Engineer: A methionine flanked by two glycines marks this site on our target, the bacterial ascorbate-specific phosphotransferase enzyme IIB component.

The target sequence is: MLNILCVCGNGMGTSTILKISVKKICDEHNIDAAVESCSFGEALSFITTTDLVLTSPEWAGMLPPSNAVIAETKNLIDTAAVTETLLAAVKEHFPNEIK

The starting minibinder, 87 residues long, is: NPHGPPSRAELRGIRARAAVLKREASGEDAGEVRRMLDALERVAPRNLLGAVADFLLVIYYFIREDDPDLKALLLNTARRQLRRMQQ

Co-folded model of the target and the binder:
């Protein structure tokens, strides 16, 4: 089971929307994932147990060091961009989590 | 500036967007959504623009969501956002 953390610097609404979008993408593409979202300030609490971080370039450069794969897209509310970015990262780094 | 209160022009935009969302609200929760949007308009001048915009976005997605569990998550998020803005 893949632990995905959605990190954005926006409010709780955008974080919830991103979490929902990523859950739907994983379900549609048969990816066995647990999806969580957090603000950038909360990322330290989650990142050490996270396999894949989905975020934007401005936040990616400021994340604490970890073993997580960092997937970046400029527009976290653009579902097509999020889908392309997420699938590419999962196929490259976690192909065994696709059923 | 999402980190400051809305300008007069931004408040006009907020009211226009709230009006659209009130017209689009339907189903079981329509009355609550319209009341929440009325309350948002009252508190918008004293809240950060980013917080107001974030709430309007959640309502936009709530209206369009078909999965009842995800609709509930979005509605609960909107409730928490509004409660914070009203304090």
């Amino acid at each position: 089971m893949l632990n995905i953390l959605c990190v954005c610097g926006n409010g709780m609404g955008t974080s919830t929307i991103l979490k929902i979008s990523v859950k739907k993408i994983c379900d549609e593409h048969n990816i066995d994932a647990a999806v969580e979202s957090c603000s950038f300030g909360e990322a330290l609490s989650f990142i050490t147990t996270t396999d894949l971080v989905l975020t934007s370039p401005e936040w990616a450069g400021m994340l604490p060091p970890s073993n997580a794969v960092i997937a970046e897209t400029k527009n976290l509310i653009d579902t097509a961009a999020v889908t392309e970015t997420l699938l590419a990262a999962v196929k490259e780094h976690f192909p065994n989590e696709i059923k | 500036n999402p980190h400051g209160p809305p300008s007069r022009a931004e408040l006009r935009g907020i009211r226009a967007r709230a009006a659209v969302l009130k017209r689009e609200a339907s189903g079981e929760d329509a009355g609550e959504v319209r009341r929440m949007l009325d309350a948002l308009e009252r508190v918008a001048p004293r809240n950060l623009l980013g917080a107001v915009a974030d709430f309007l976005l959640v309502i936009y997605y709530f209206i369009r969501e078909d999965d009842p569990d995800l609709k509930a998550l979005l509605l609960n998020t909107a409730r928490r956002q509004l409660r914070r803005m009203q304090q």

Analyst: The structures and outcomes here are all model predictions, untested by experiment. Substitutions are always in the binder, and the residues they touch belong to the target.

Engineer: Leu57 in binder helix 3 touches target Ile17, and Gln81 in helix 4 touches Met12. How would L57F with Q81D change the interaction?

Analyst: It is predicted to weaken greatly, leaving no reliable bound arrangement. The larger ring or the charge beside methionine could be responsible.

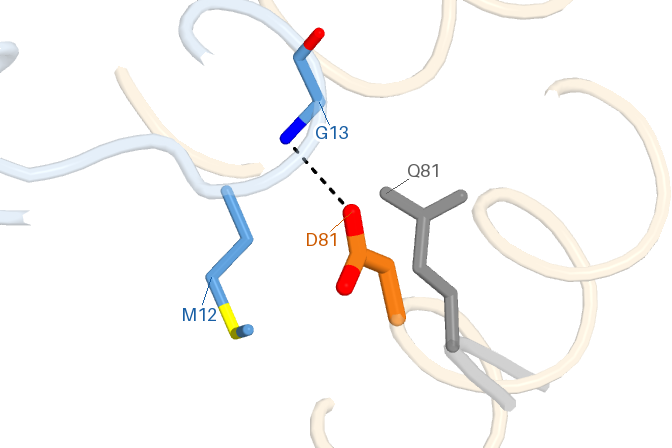
Q81D near target Met12 and Gly13, with the old side chain gray, the new one orange and target residues blue. These views use one predicted model apiece and draw its polar contacts as dashes; a bond that most other predictions lack is treated as absent in the text.

Engineer: Val58 rests against Gly13, and the binder's loop residue Glu65 forms a salt bridge with Lys24. Is V58L with E65L beneficial, detrimental or neutral?

Analyst: Strongly detrimental in the prediction, with placement uncertain. Leucine cannot form that bridge, and extra bulk may crowd the target's glycine.

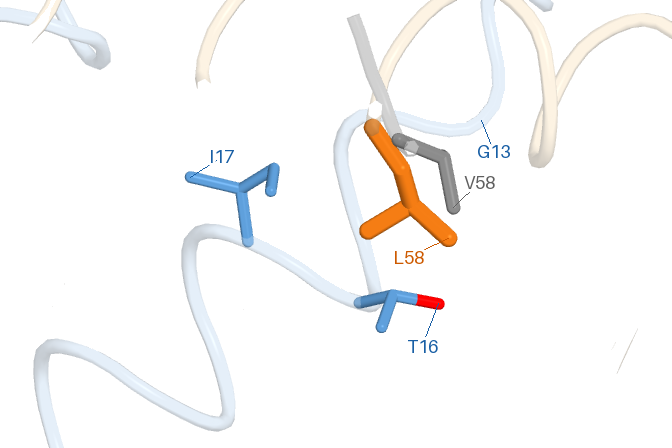
V58L near target Gly13, Thr16 and Ile17.

Engineer: Ala16 in helix 1 has no steady contact. Asp54 in helix 3 touches Gly11 and Gly13 and hydrogen-bonds to the Gly13 and Thr14 backbone and the Thr14 side chain. Leu70 in helix 4 touches Ile20. Is binding worse after A16R, D54E and L70Y?

Analyst: No, predicted binding improves, and this variant becomes the baseline. Tyr70 reaches Ile20, Lys23 and Lys24, while Arg16 finds no steady partner. Glu54 loses the Gly13 hydrogen bond, and binder Leu73 eases off Thr16. Tyrosine's broader coverage may explain the gain, though it isn't isolated.

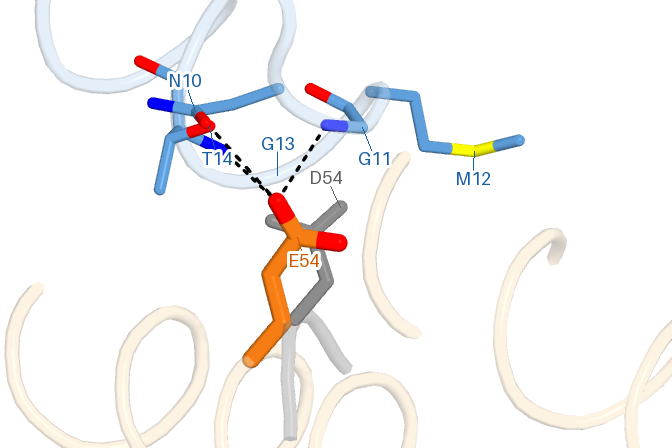
D54E beside the target stretch from Asn10 to Thr14.

Engineer: Glu54 hydrogen-bonds to Thr14, while binder Thr77 touches Met12 and now hydrogen-bonds to Thr16. What would E54L with T77F do to the interaction?

Analyst: It would weaken sharply in the model, with no dependable pose. Neither new side chain can supply those hydrogen bonds, which probably matters.

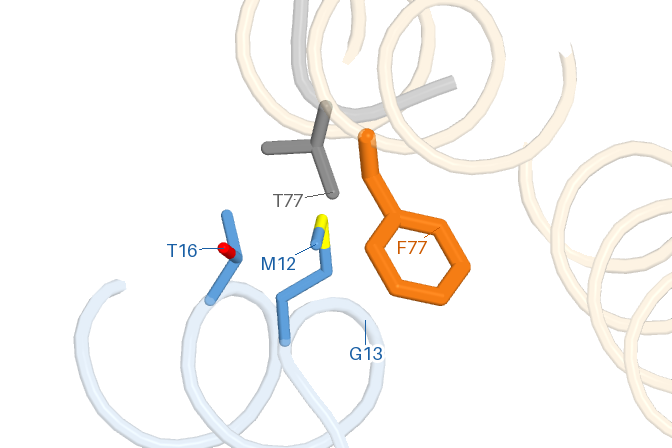
T77F overlaid on the baseline pose, near target Met12, Gly13 and Thr16.

Engineer: Take Glu54 on Thr14 again, with Leu73, which grazes Thr16 and Ile20, and Gln81 on Met12. Which label fits E54S, L73T and Q81I?

Analyst: Detrimental, by a wide computed margin. No clear complex emerges. Serine may be too short to reach Thr14, but the other substitutions could contribute.

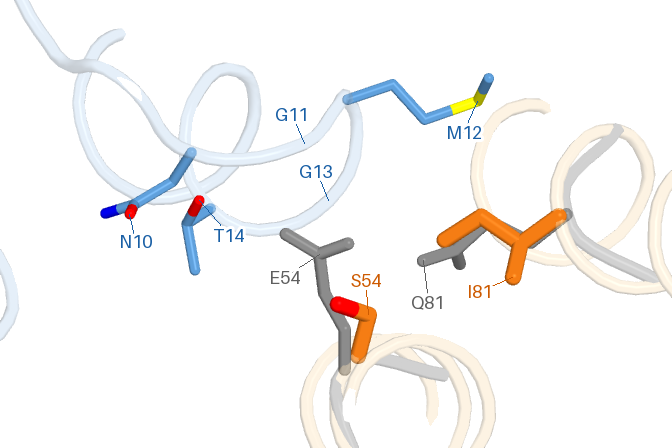
E54S and Q81I overlaid on the baseline pose, near target Asn10 through Thr14.

Engineer: Val58 meets Gly13, Glu65 pairs with Lys24, and Arg84 brushes Met12. Do V58K, E65L and R84I make a worse binder?

Analyst: Yes, it is predicted to bind far worse, without a settled position. Losing the salt bridge and putting a long, charged lysine against the target backbone are both plausible costs.

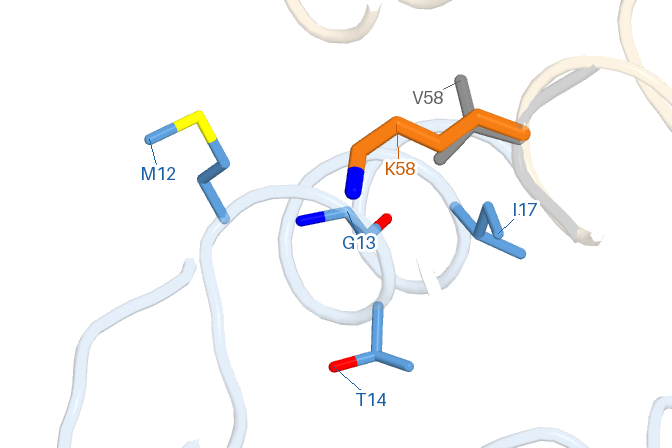
V58K overlaid on the baseline pose, near target Met12, Gly13, Thr14 and Ile17.

Engineer: Leu74 lies against Thr16 and Ile20, and Gln81 against Met12. How would L74H with Q81F affect binding?

Analyst: Modelled binding falls steeply, and the docking is uncertain. Polar histidine may suit Ile20 poorly, or phenylalanine may crowd Met12.

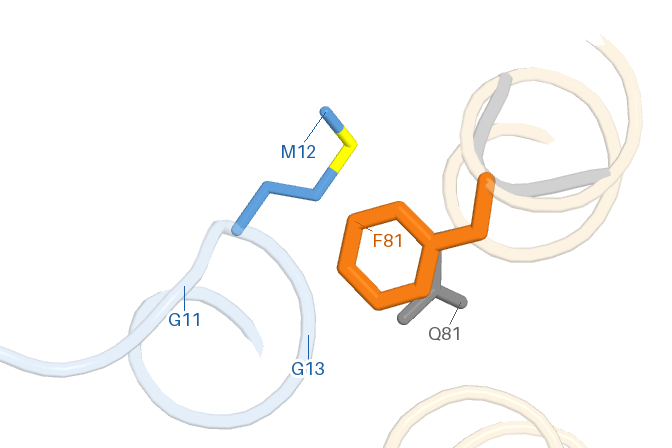
Q81F overlaid on the baseline pose, near target Gly11, Met12 and Gly13.

Engineer: Glu54 bonds to Thr14, Tyr70 covers Ile20, Lys23 and Lys24, and Arg84 skims Met12. How would you label E54L, Y70K and R84L?

Analyst: Heavily detrimental, as predicted, with no trustworthy pose. Leucine cannot keep the bonds to Thr14, and the target's lysines might repel binder Lys70.

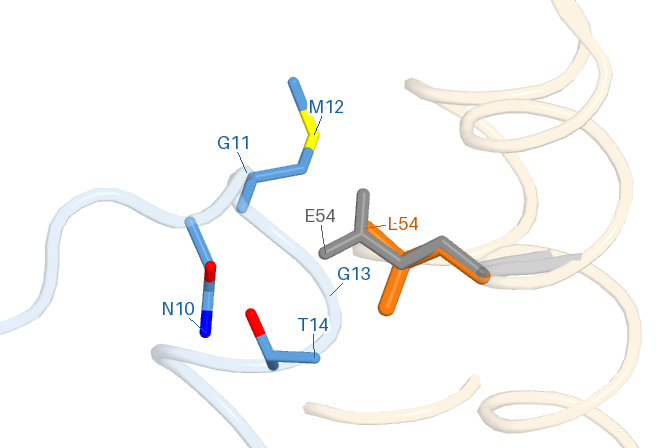
E54L overlaid on the baseline pose, near target Asn10 through Thr14.

Engineer: Glu54 contacts Gly11, Gly13 and Thr14, while Arg80 only just reaches Met12. Is binding worse with E54D and R80F?

Analyst: No, it is expected to be better, and both carry forward. Asp54 regains the Gly13 backbone bond, and Phe80 settles against Met12. Binder Leu73 recovers its Thr16 contact, while binder Thr77 loses its hydrogen bond there. The shorter acid may fit better, and aromatic rings generally suit methionine, so either could help.

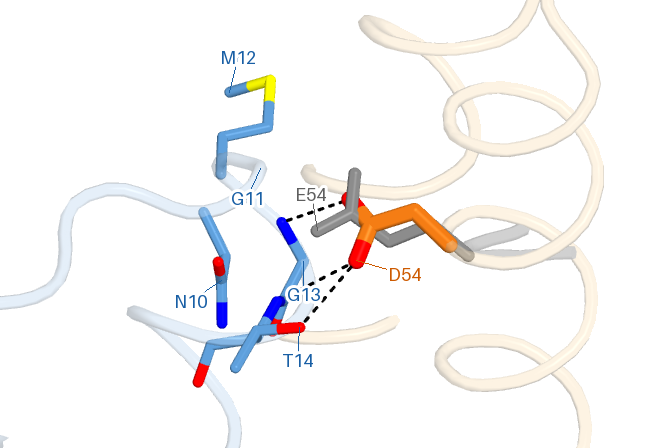
E54D beside target Asn10 through Thr14.

Engineer: Leu57 now touches target Ile17 and Ile77, and Tyr70 spans Ile20, Lys23 and Lys24. How would L57F with Y70W change things?

Analyst: Predicted binding becomes much weaker, with no convincing placement. Both side chains grow, so crowding is a reasonable guess.

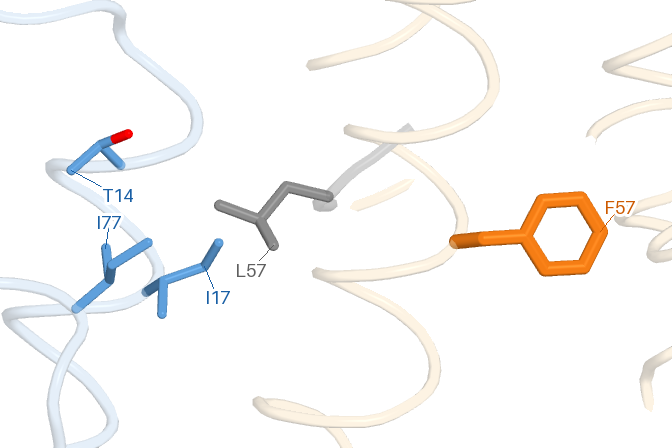
L57F overlaid on the baseline pose, near target Thr14, Ile17 and Ile77.

Engineer: Leu74 contacts Ile20, and binder Thr77 contacts Met12. Are L74S and T77S together beneficial, detrimental or neutral?

Analyst: Very detrimental in the model, which cannot place the binder firmly. The serines probably remove carbon surface needed against these nonpolar partners.

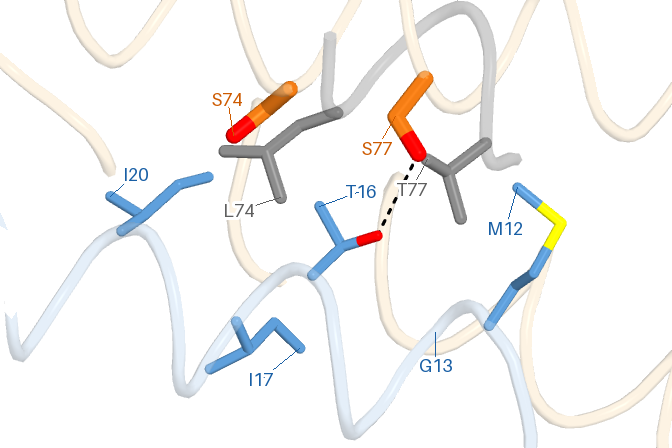
T77S and L74S near target Met12, Gly13, Thr16, Ile17 and Ile20.

Engineer: Leu57 touches target Ile17 and Ile77, Tyr61 touches Ile17, and Leu74 touches Ile20. Is binding worse after L57V, Y61E and L74M?

Analyst: Yes, much worse in the prediction, with no stable placement. A shorter valine and a charged glutamate probably cover Ile17 poorly, while methionine's part is unclear.

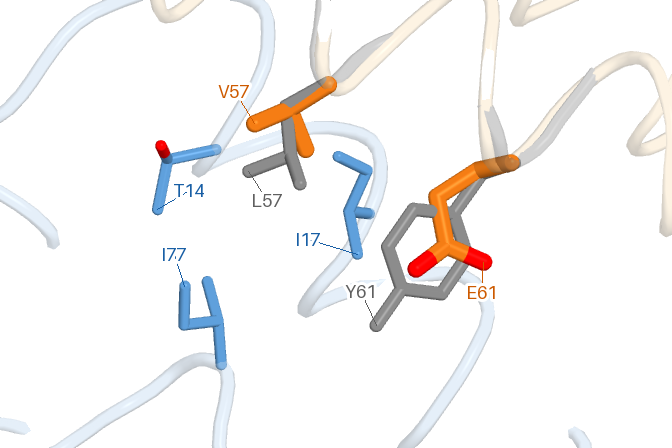
L57V and Y61E overlaid on the baseline pose, near target Thr14, Ile17 and Ile77.

Engineer: Asp54 bonds to Gly13 and Thr14, and Leu73 touches Thr16 and Ile20. How would D54K with L73Y change the interaction?

Analyst: It is expected to weaken severely, and the variant's pose is unresolved. Lysine's charged side chain cannot accept hydrogen bonds from backbone amides, a likely cost, though tyrosine's bulk may also matter.

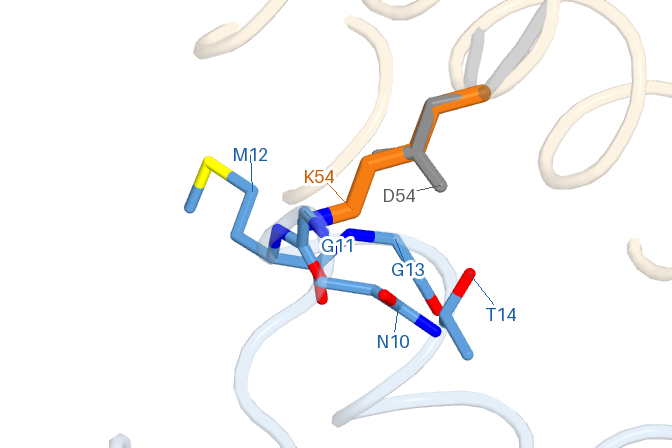
D54K overlaid on the baseline pose, near target Asn10 through Thr14.

Engineer: Leu57 sits against target Ile17 and Ile77, and Val58 against Gly13. Which label suits L57M with V58M?

Analyst: Strongly detrimental, as computed. The methionines keep the same partners, so the contacts don't explain it.

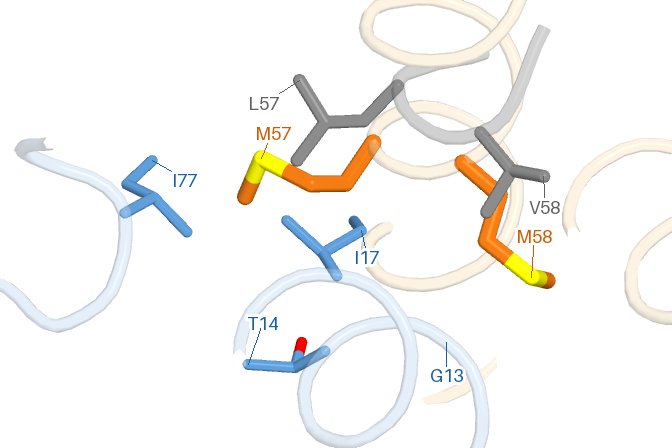
L57M and V58M near target Gly13, Thr14, Ile17 and Ile77.

Engineer: Asp54 bonds to Gly13 and Thr14, Glu65 pairs with Lys24, and Arg84 now has no steady partner. Is binding worse after D54P, E65W and R84H?

Analyst: Yes, predicted binding is far worse, with no defined pose. Removing both acids probably costs their hydrogen bonds and salt bridge, and proline may distort binder helix 3.

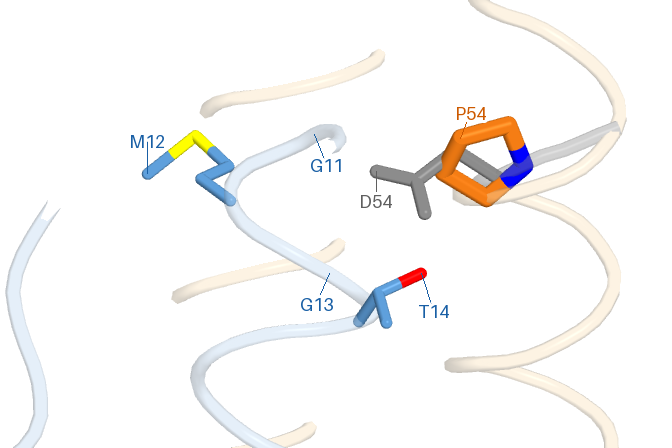
D54P overlaid on the baseline pose, near target Gly11 through Thr14.

Engineer: Arg16 has no lasting contact, and Leu73 touches Thr16 and Ile20. How would R16A with L73E change the interaction?

Analyst: It is predicted to strengthen, making this the baseline. Glu73 keeps Thr16 and trades Ile20 for a salt bridge with Lys19. Since Ala16 also has no steady contact, that bridge is the likelier cause, although the substitutions come together.

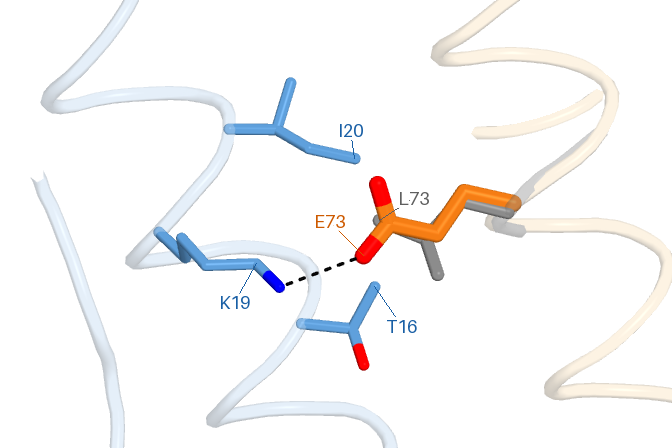
L73E near target Thr16, Lys19 and Ile20.

Engineer: Tyr61 touches Ile17, and Tyr70 covers Ile20, Lys23 and Lys24. Is Y61N with Y70L beneficial, detrimental or neutral?

Analyst: Markedly detrimental in the model. Asn61 still touches Ile17, but Leu70 misses Lys23, and binder Leu57 loses target Ile77. The smaller side chains probably cover too little surface.

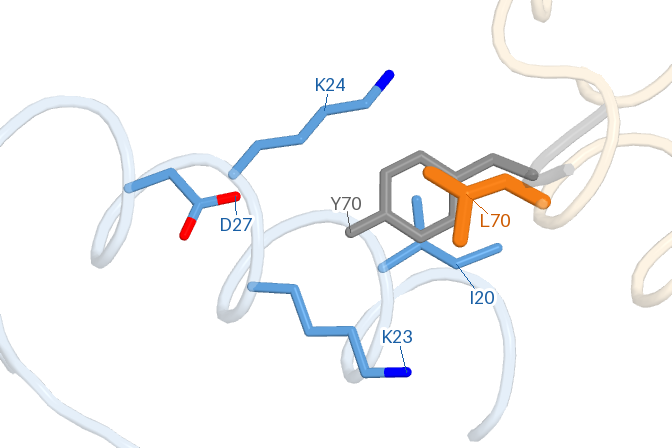
Y70L near target Ile20, Lys23, Lys24 and Asp27.

Engineer: Which design is best overall?

Analyst: The one carrying L70Y, L73E and R80F, predicted to bind far better than the start, with a confidently modelled interface.

Its sequence is: NPHGPPSRAELRGIRARAAVLKREASGEDAGEVRRMLDALERVAPRNLLGAVADFLLVIYYFIREDDPDYKAELLNTARFQLRRMQQ

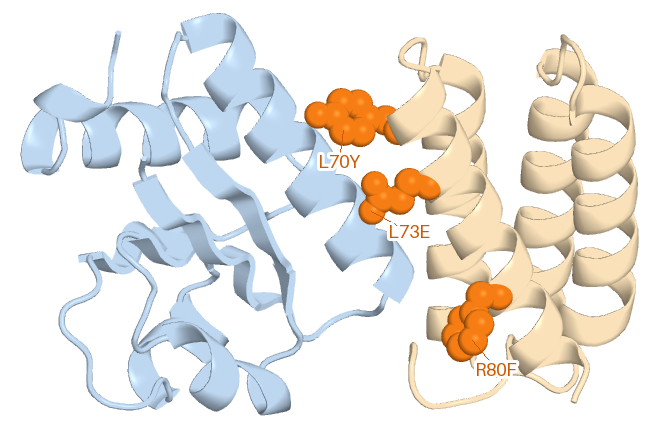
The final complex, with the target pale blue, the binder pale orange and side chains that differ from the start as orange spheres.

Engineer: So what does this target want from a binder?

Analyst: The predictions favor an acid at binder position 54, with aspartate bonding to both target Gly13 and Thr14, and compact Val58 against Gly13. They favor Leu57 and Tyr61 on Ile17, Leu74 on Ile20, and Thr77, Phe80 and Gln81 around Met12. Tyr70 covers Ile20, Lys23 and Lys24, while Glu65 and Glu73 pair with Lys24 and Lys19.

They argue against losing the acids at binder positions 54 and 65, reshaping 57 or 58, shrinking the tyrosines or making 74 polar. Each of these preferences is inferred from substitutions made in combination.